Designing a minibinder against an ArsR family regulator

The surface covered by the binder ran across the target's helices, neighboring loops and strands. It was a polar patch, with arginines and lysines among glutamines, asparagines and serines, and it belonged to an ArsR family transcriptional regulator from Halococcus.

The target sequence: MGSSETAKIDSLAPSAKLVVKVLEYEGPLTQKELIRQSHLSSRTVRNALNQLERIDMVEKGICIDDARQNSYQLVSDGDLVEQSDD

The starting design, a 92-residue minibinder: PLSEAEILREVRRIARKSARRLAKGESVEEVADQATADLERVVRSSKHVEKFYDMFRDEALEEGLDGNVYEDEINEFSERVDARMAAILANQ

This is the structural model for those sequences.
């Protein structure tokens, strides 16, 4: 985790930090799974995901097991070509 | 005035009704407008409005997914209700 990533995480609301940590350890999860594992309300998880998506820390994909749900995962440093420090 | 238990029951009923309307293809805008009006009348006598809204959102998500509504549609619905209720409370 680079210095820039650490600064982004430090400025997040506590609930968003928790969501990042859960995704870091558990890998891709649906919104329902995030609510269950974080013990946050659906509103709080929704707000955290919105914030994290806005700052490109989390990306949304399709849940393989249920296409009606999204799958959320952390954006890896290799996927941030536009935002590279190089 | 409704008791806390009666408010809880009505909040869950409104959430389930809304989820079923979304599952039938009714517009998010129309369903959110009606849900907001229903919630305002039910919770106006309660000092714990945020608690009931959190429970409303949880119930709508669960019922909507069970009813084959897409997560993005349920989230849009819930965010519209939240915004409408916040505007109502700001004008009190």

Every structure here was predicted, and every verdict on binding was computed from those models rather than measured.

At the outset, the binder's helix 3 lay against target residues Lys32, Ser42 and Arg43. The following loop met the target's Arg68, and helix 4 reached its Gln31, Arg46, Asn50, Lys60, Asn70 and Tyr72. Each variant carried one edit to the best binder so far, which we will call the reference.

1. Changing leucine 61 to isoleucine gave what was expected to be a weaker binder. On helix 3, the leucine had only grazed the target's Gln31, Ile35 and Ser42, whereas isoleucine rested against Ser42. Some contacts formed elsewhere, but binder Glu50 lost its salt bridge to target Arg43, and hydrogen bonds to target Arg68 and Asn50 disappeared. Those losses may have outweighed the gains.

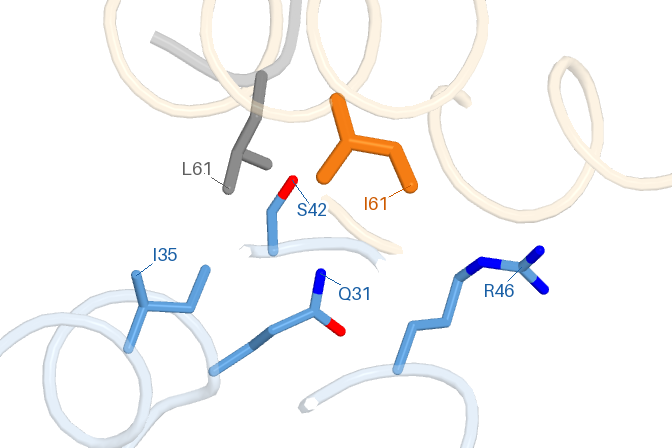
Leucine 61 to isoleucine, with the old side chain in gray, the new one in orange, and target Gln31, Ile35, Ser42 and Arg46 in blue. The close-ups each come from a single predicted structure, whose polar contacts are dashed; the discussion ignores those that don't recur across predictions.

2. Glutamate 71 to leucine was strongly disfavored by the calculation. This helix 4 glutamate had hydrogen-bonded to the target's Tyr72 and to both the side chain and backbone of Asn70, while its own backbone paired with that of target Arg68. The variant could not be placed reliably, plausibly because a hydrocarbon side chain cannot join such a polar network.

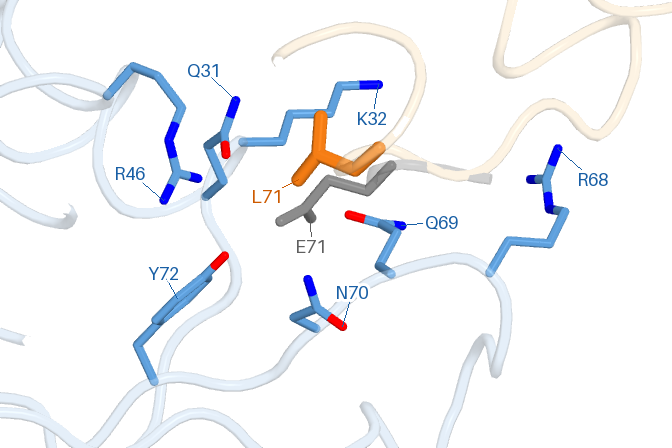
Glutamate 71 to leucine, laid onto the earlier design's pose, near target Gln31, Arg68, Asn70 and Tyr72.

3. With glutamate 71 to glutamine, the design was expected to be a much weaker binder. Glutamine has the same reach and can still form hydrogen bonds, yet no dependable arrangement emerged. That suggested a need for the charged carboxylate, with its two acceptor oxygens.

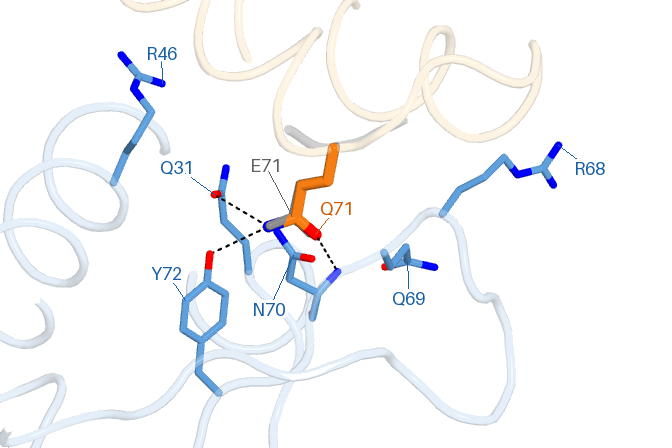
Glutamate 71 to glutamine, beside target Gln31, Arg68, Asn70 and Tyr72.

4. The calculation disfavored glutamate 79 to serine. Farther along helix 4, the glutamate had formed a salt bridge with target Arg46 and a hydrogen bond with target Asn50. Serine, short and neutral, probably could not replace these, although the binder's placement was too uncertain to tell.

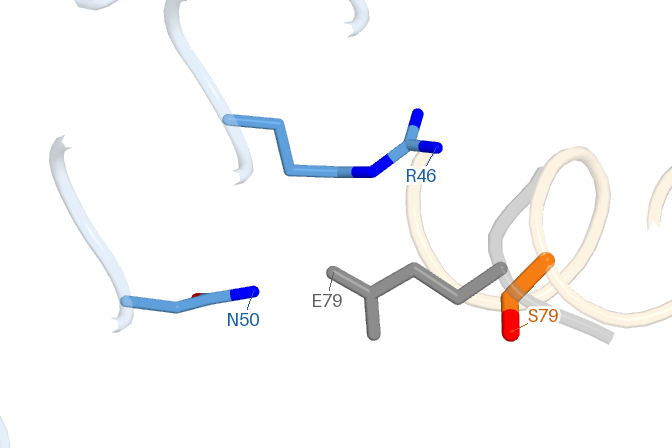
Glutamate 79 to serine, with target Arg46 and Asn50.

5. Glutamate 79 to glutamine was expected to make a weaker binder. Again the model found no trustworthy placement. Since both a short and a long neutral residue fell behind, the negative charge opposite target Arg46 seemed to matter. The starting design remained the reference.

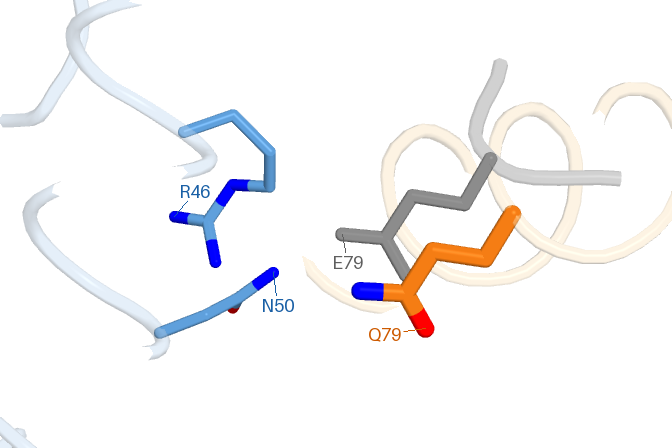
Glutamate 79 to glutamine, with target Arg46 and Asn50.

6. Changing arginine 57 to tyrosine gave what was expected to be a much stronger binder. The helix 3 arginine had pressed against target Arg43, putting two positive charges together. Tyrosine kept that contact with a neutral ring, so relief of repulsion was the likely benefit. Nearby, binder Asp58 gained a backbone hydrogen bond to target Ser42, while binder Leu61 and Leu65 settled against target Gln31 and Lys32, respectively. This variant became the reference, and Tyr57 was carried forward.

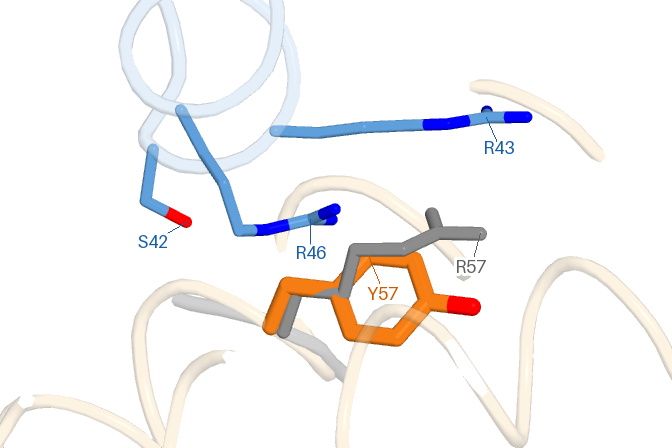
Arginine 57 to tyrosine, beside target Ser42, Arg43 and Arg46.

7. Leucine 65 to methionine was disfavored by the calculation. The helix 3 leucine had touched both Lys32 and Gln69 of the target. Methionine kept Gln69 and made a backbone hydrogen bond to target Arg68, but left Lys32. Elsewhere, binder Tyr57 gained packing while target Gln31 lost contacts. This mixed exchange offered no clear explanation.

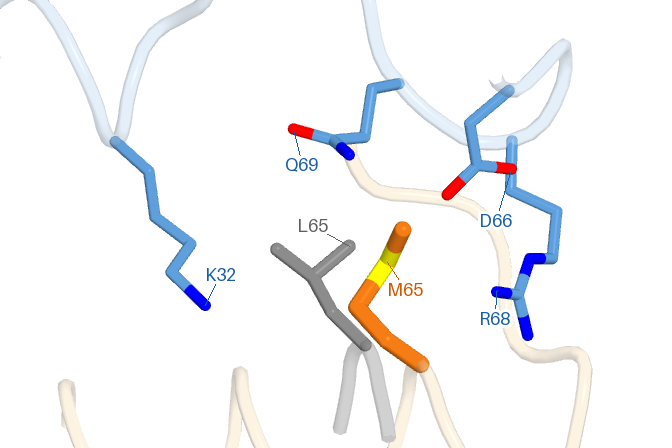
Leucine 65 to methionine, among target Lys32, Asp66, Arg68 and Gln69.

8. After the edit of asparagine 75 to aspartate, a much weaker binder was expected. From helix 4, the asparagine had hydrogen-bonded to target Gln31 and leaned on target Arg46. Aspartate formed a salt bridge with Arg46 but gave up the Gln31 bond, and binder Tyr57 came off target Arg43. Perhaps the amide, which can donate a hydrogen bond, supported an arrangement worth more than the added charge pair.

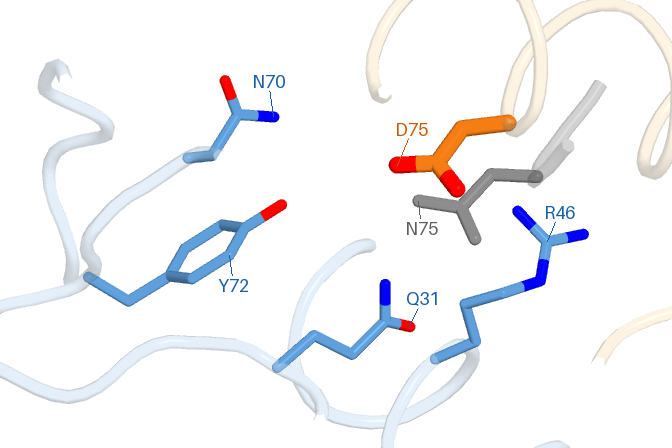
Asparagine 75 to aspartate, with target Gln31, Arg46, Asn70 and Tyr72.

9. Glutamate 71 to leucine, now in the design containing Tyr57, was heavily disfavored by the calculation. In this reference the glutamate had hydrogen-bonded to target Gln31, Asn70 and Tyr72. Leucine once more left the docking unresolved, so the improvement on helix 3 apparently could not compensate.

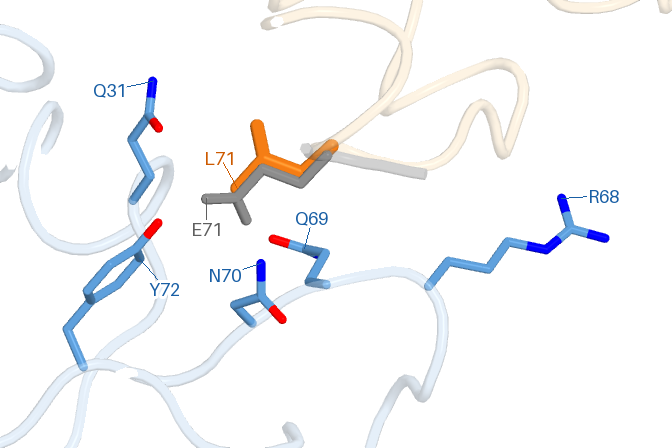
Glutamate 71 to leucine, near target Gln31, Arg68, Gln69, Asn70 and Tyr72.

10. Tyrosine 70 to valine was expected to yield a far weaker binder. Both residues lay against target Arg68 from the binder's loop, but with valine the whole binder shifted. Its Tyr57 left target Arg43 for Lys32, and its Asp58 formed a salt bridge with that same lysine. The broad tyrosine side chain may have helped hold the binder in register.

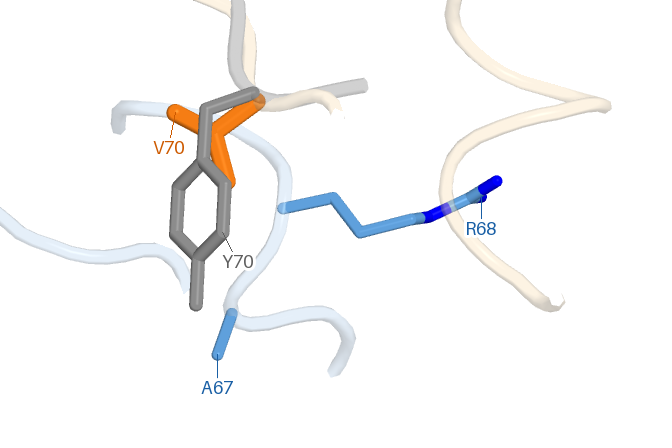
Tyrosine 70 to valine, beside target Ala67 and Arg68.

11. The calculation strongly disfavored glutamate 71 to glutamine in the Tyr57 background. This time the contacts could be read: glutamine kept most of them, but lost the hydrogen bond to the side chain of target Asn70. Binder Asp58 also lost hydrogen bonds to target Ser42, and binder Leu65 parted from target Lys32. An amide again appeared to be a poor substitute for the carboxylate.

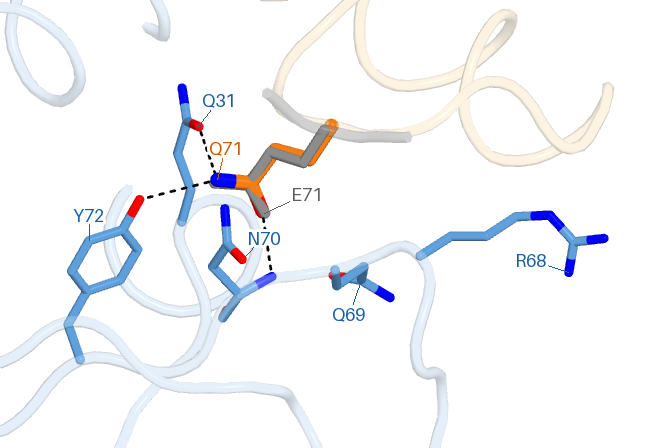
Glutamate 71 to glutamine, with target Gln31, Arg68, Gln69, Asn70 and Tyr72.

12. With aspartate 54 to glutamine, the variant was expected to be a much weaker binder. The helix 3 aspartate had sat against target Ser41 and hydrogen-bonded to it. Glutamine found no consistent partner, and binder Glu71 lost a hydrogen bond to target Asn70. A short carboxylate probably suited the serine better than a longer, neutral amide did.

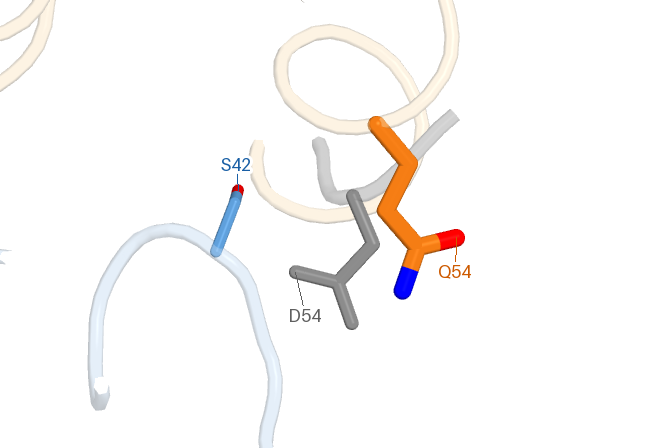
Aspartate 54 to glutamine, with the old binder laid onto the new pose, near target Ser42.

13. Leucine 61 to glutamate was sharply disfavored by the calculation. Where leucine had rested on target Gln31, glutamate made a hydrogen bond to target Ser42 and a salt bridge to target Arg46. However, binder Asp58 lost hydrogen bonds to Ser42, and binder Asp54 no longer nestled against target Ser41. The new acid may have competed with its neighbors and unseated helix 3.

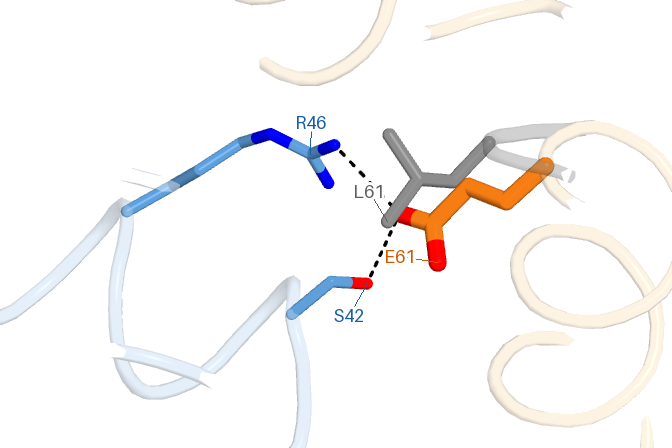
Leucine 61 to glutamate, with the old binder laid onto the new pose, beside target Ser42 and Arg46.

14. Glutamate 71 to aspartate was expected to produce a far weaker binder. Aspartate preserved the charge and the bonds to target Arg68 and Asn70, but lost those to target Gln31 and Tyr72. Being one carbon shorter, it presumably could not span the site, so reach seemed to matter as well as charge.

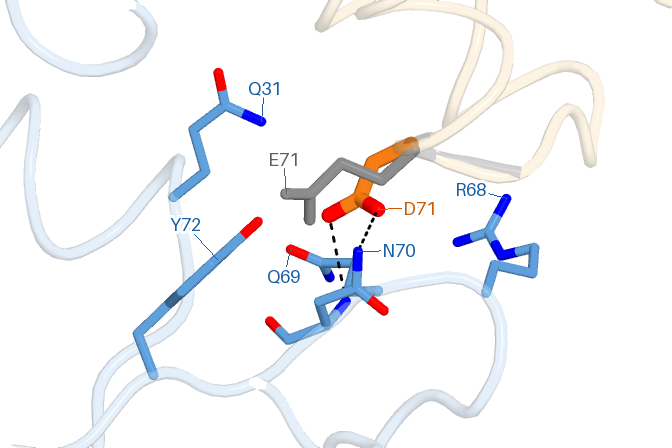
Glutamate 71 to aspartate, among target Gln31, Arg68, Gln69, Asn70 and Tyr72.

15. The calculation heavily disfavored tyrosine 70 to phenylalanine. Only the hydroxyl was removed, yet the binder no longer had a convincing position on the target. Tyrosine had simply lain against target Arg68, so its contacts did not reveal why the ring alone fell short.

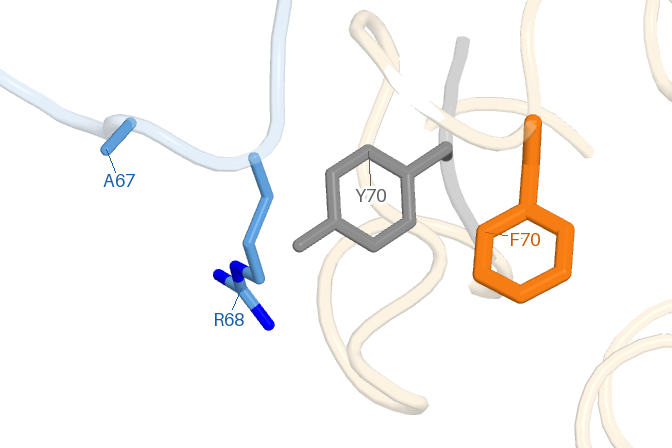
Tyrosine 70 to phenylalanine, beside target Ala67 and Arg68.

16. Aspartate 82 to glutamate was favored by the calculation. On helix 4, the aspartate had formed salt bridges with target Arg43 and Arg46. Glutamate kept only the Arg43 bridge but also lay against that residue, as did binder Tyr53, while binder Tyr57 spread onto target Ser42 and Arg46. This added packing may have outweighed the losses, which included contacts with target Gln31 and a hydrogen bond to Ser42. The edit was kept.

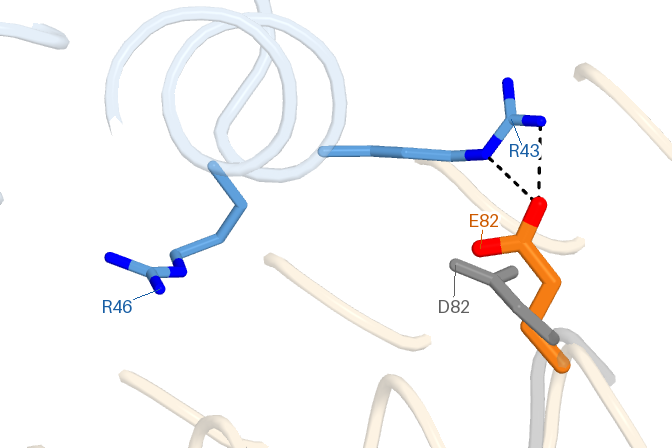
Aspartate 82 to glutamate, with target Arg43 and Arg46.

The best design overall thus combined arginine 57 to tyrosine with aspartate 82 to glutamate. It had a confidently predicted interface and was expected to be a much stronger binder than the start.

Its sequence: PLSEAEILREVRRIARKSARRLAKGESVEEVADQATADLERVVRSSKHVEKFYDMFYDEALEEGLDGNVYEDEINEFSERVEARMAAILANQ

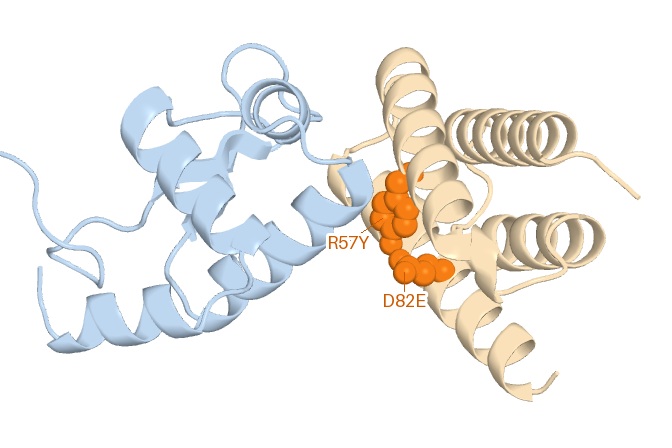
The whole final complex, with the target in pale blue, the binder in pale orange, and the edited side chains Tyr57 and Glu82 as orange spheres.

So what did this target want from a binder? On helix 4, the predictions favored glutamate at 71, with the charge and reach to join target Asn70 and Tyr72, and asparagine at 75 facing target Gln31. They also preferred glutamates at 79 and 82, opposite target Arg46 and Arg43. On helix 3, they favored aspartate at 54 beside target Ser41, tyrosine at 57 against target Arg43, and leucines at 61 and 65. In the loop, they preferred tyrosine at 70 against target Arg68.

The predictions argued against a positive charge beside target Arg43, against neutralizing the binder's acids at 54, 71 or 79, and against trimming its Tyr70 or Glu71. Nor did they reward acids everywhere on this basic surface: at binder positions 61 and 75, new salt bridges came with disturbed neighboring contacts and much weaker predicted binding.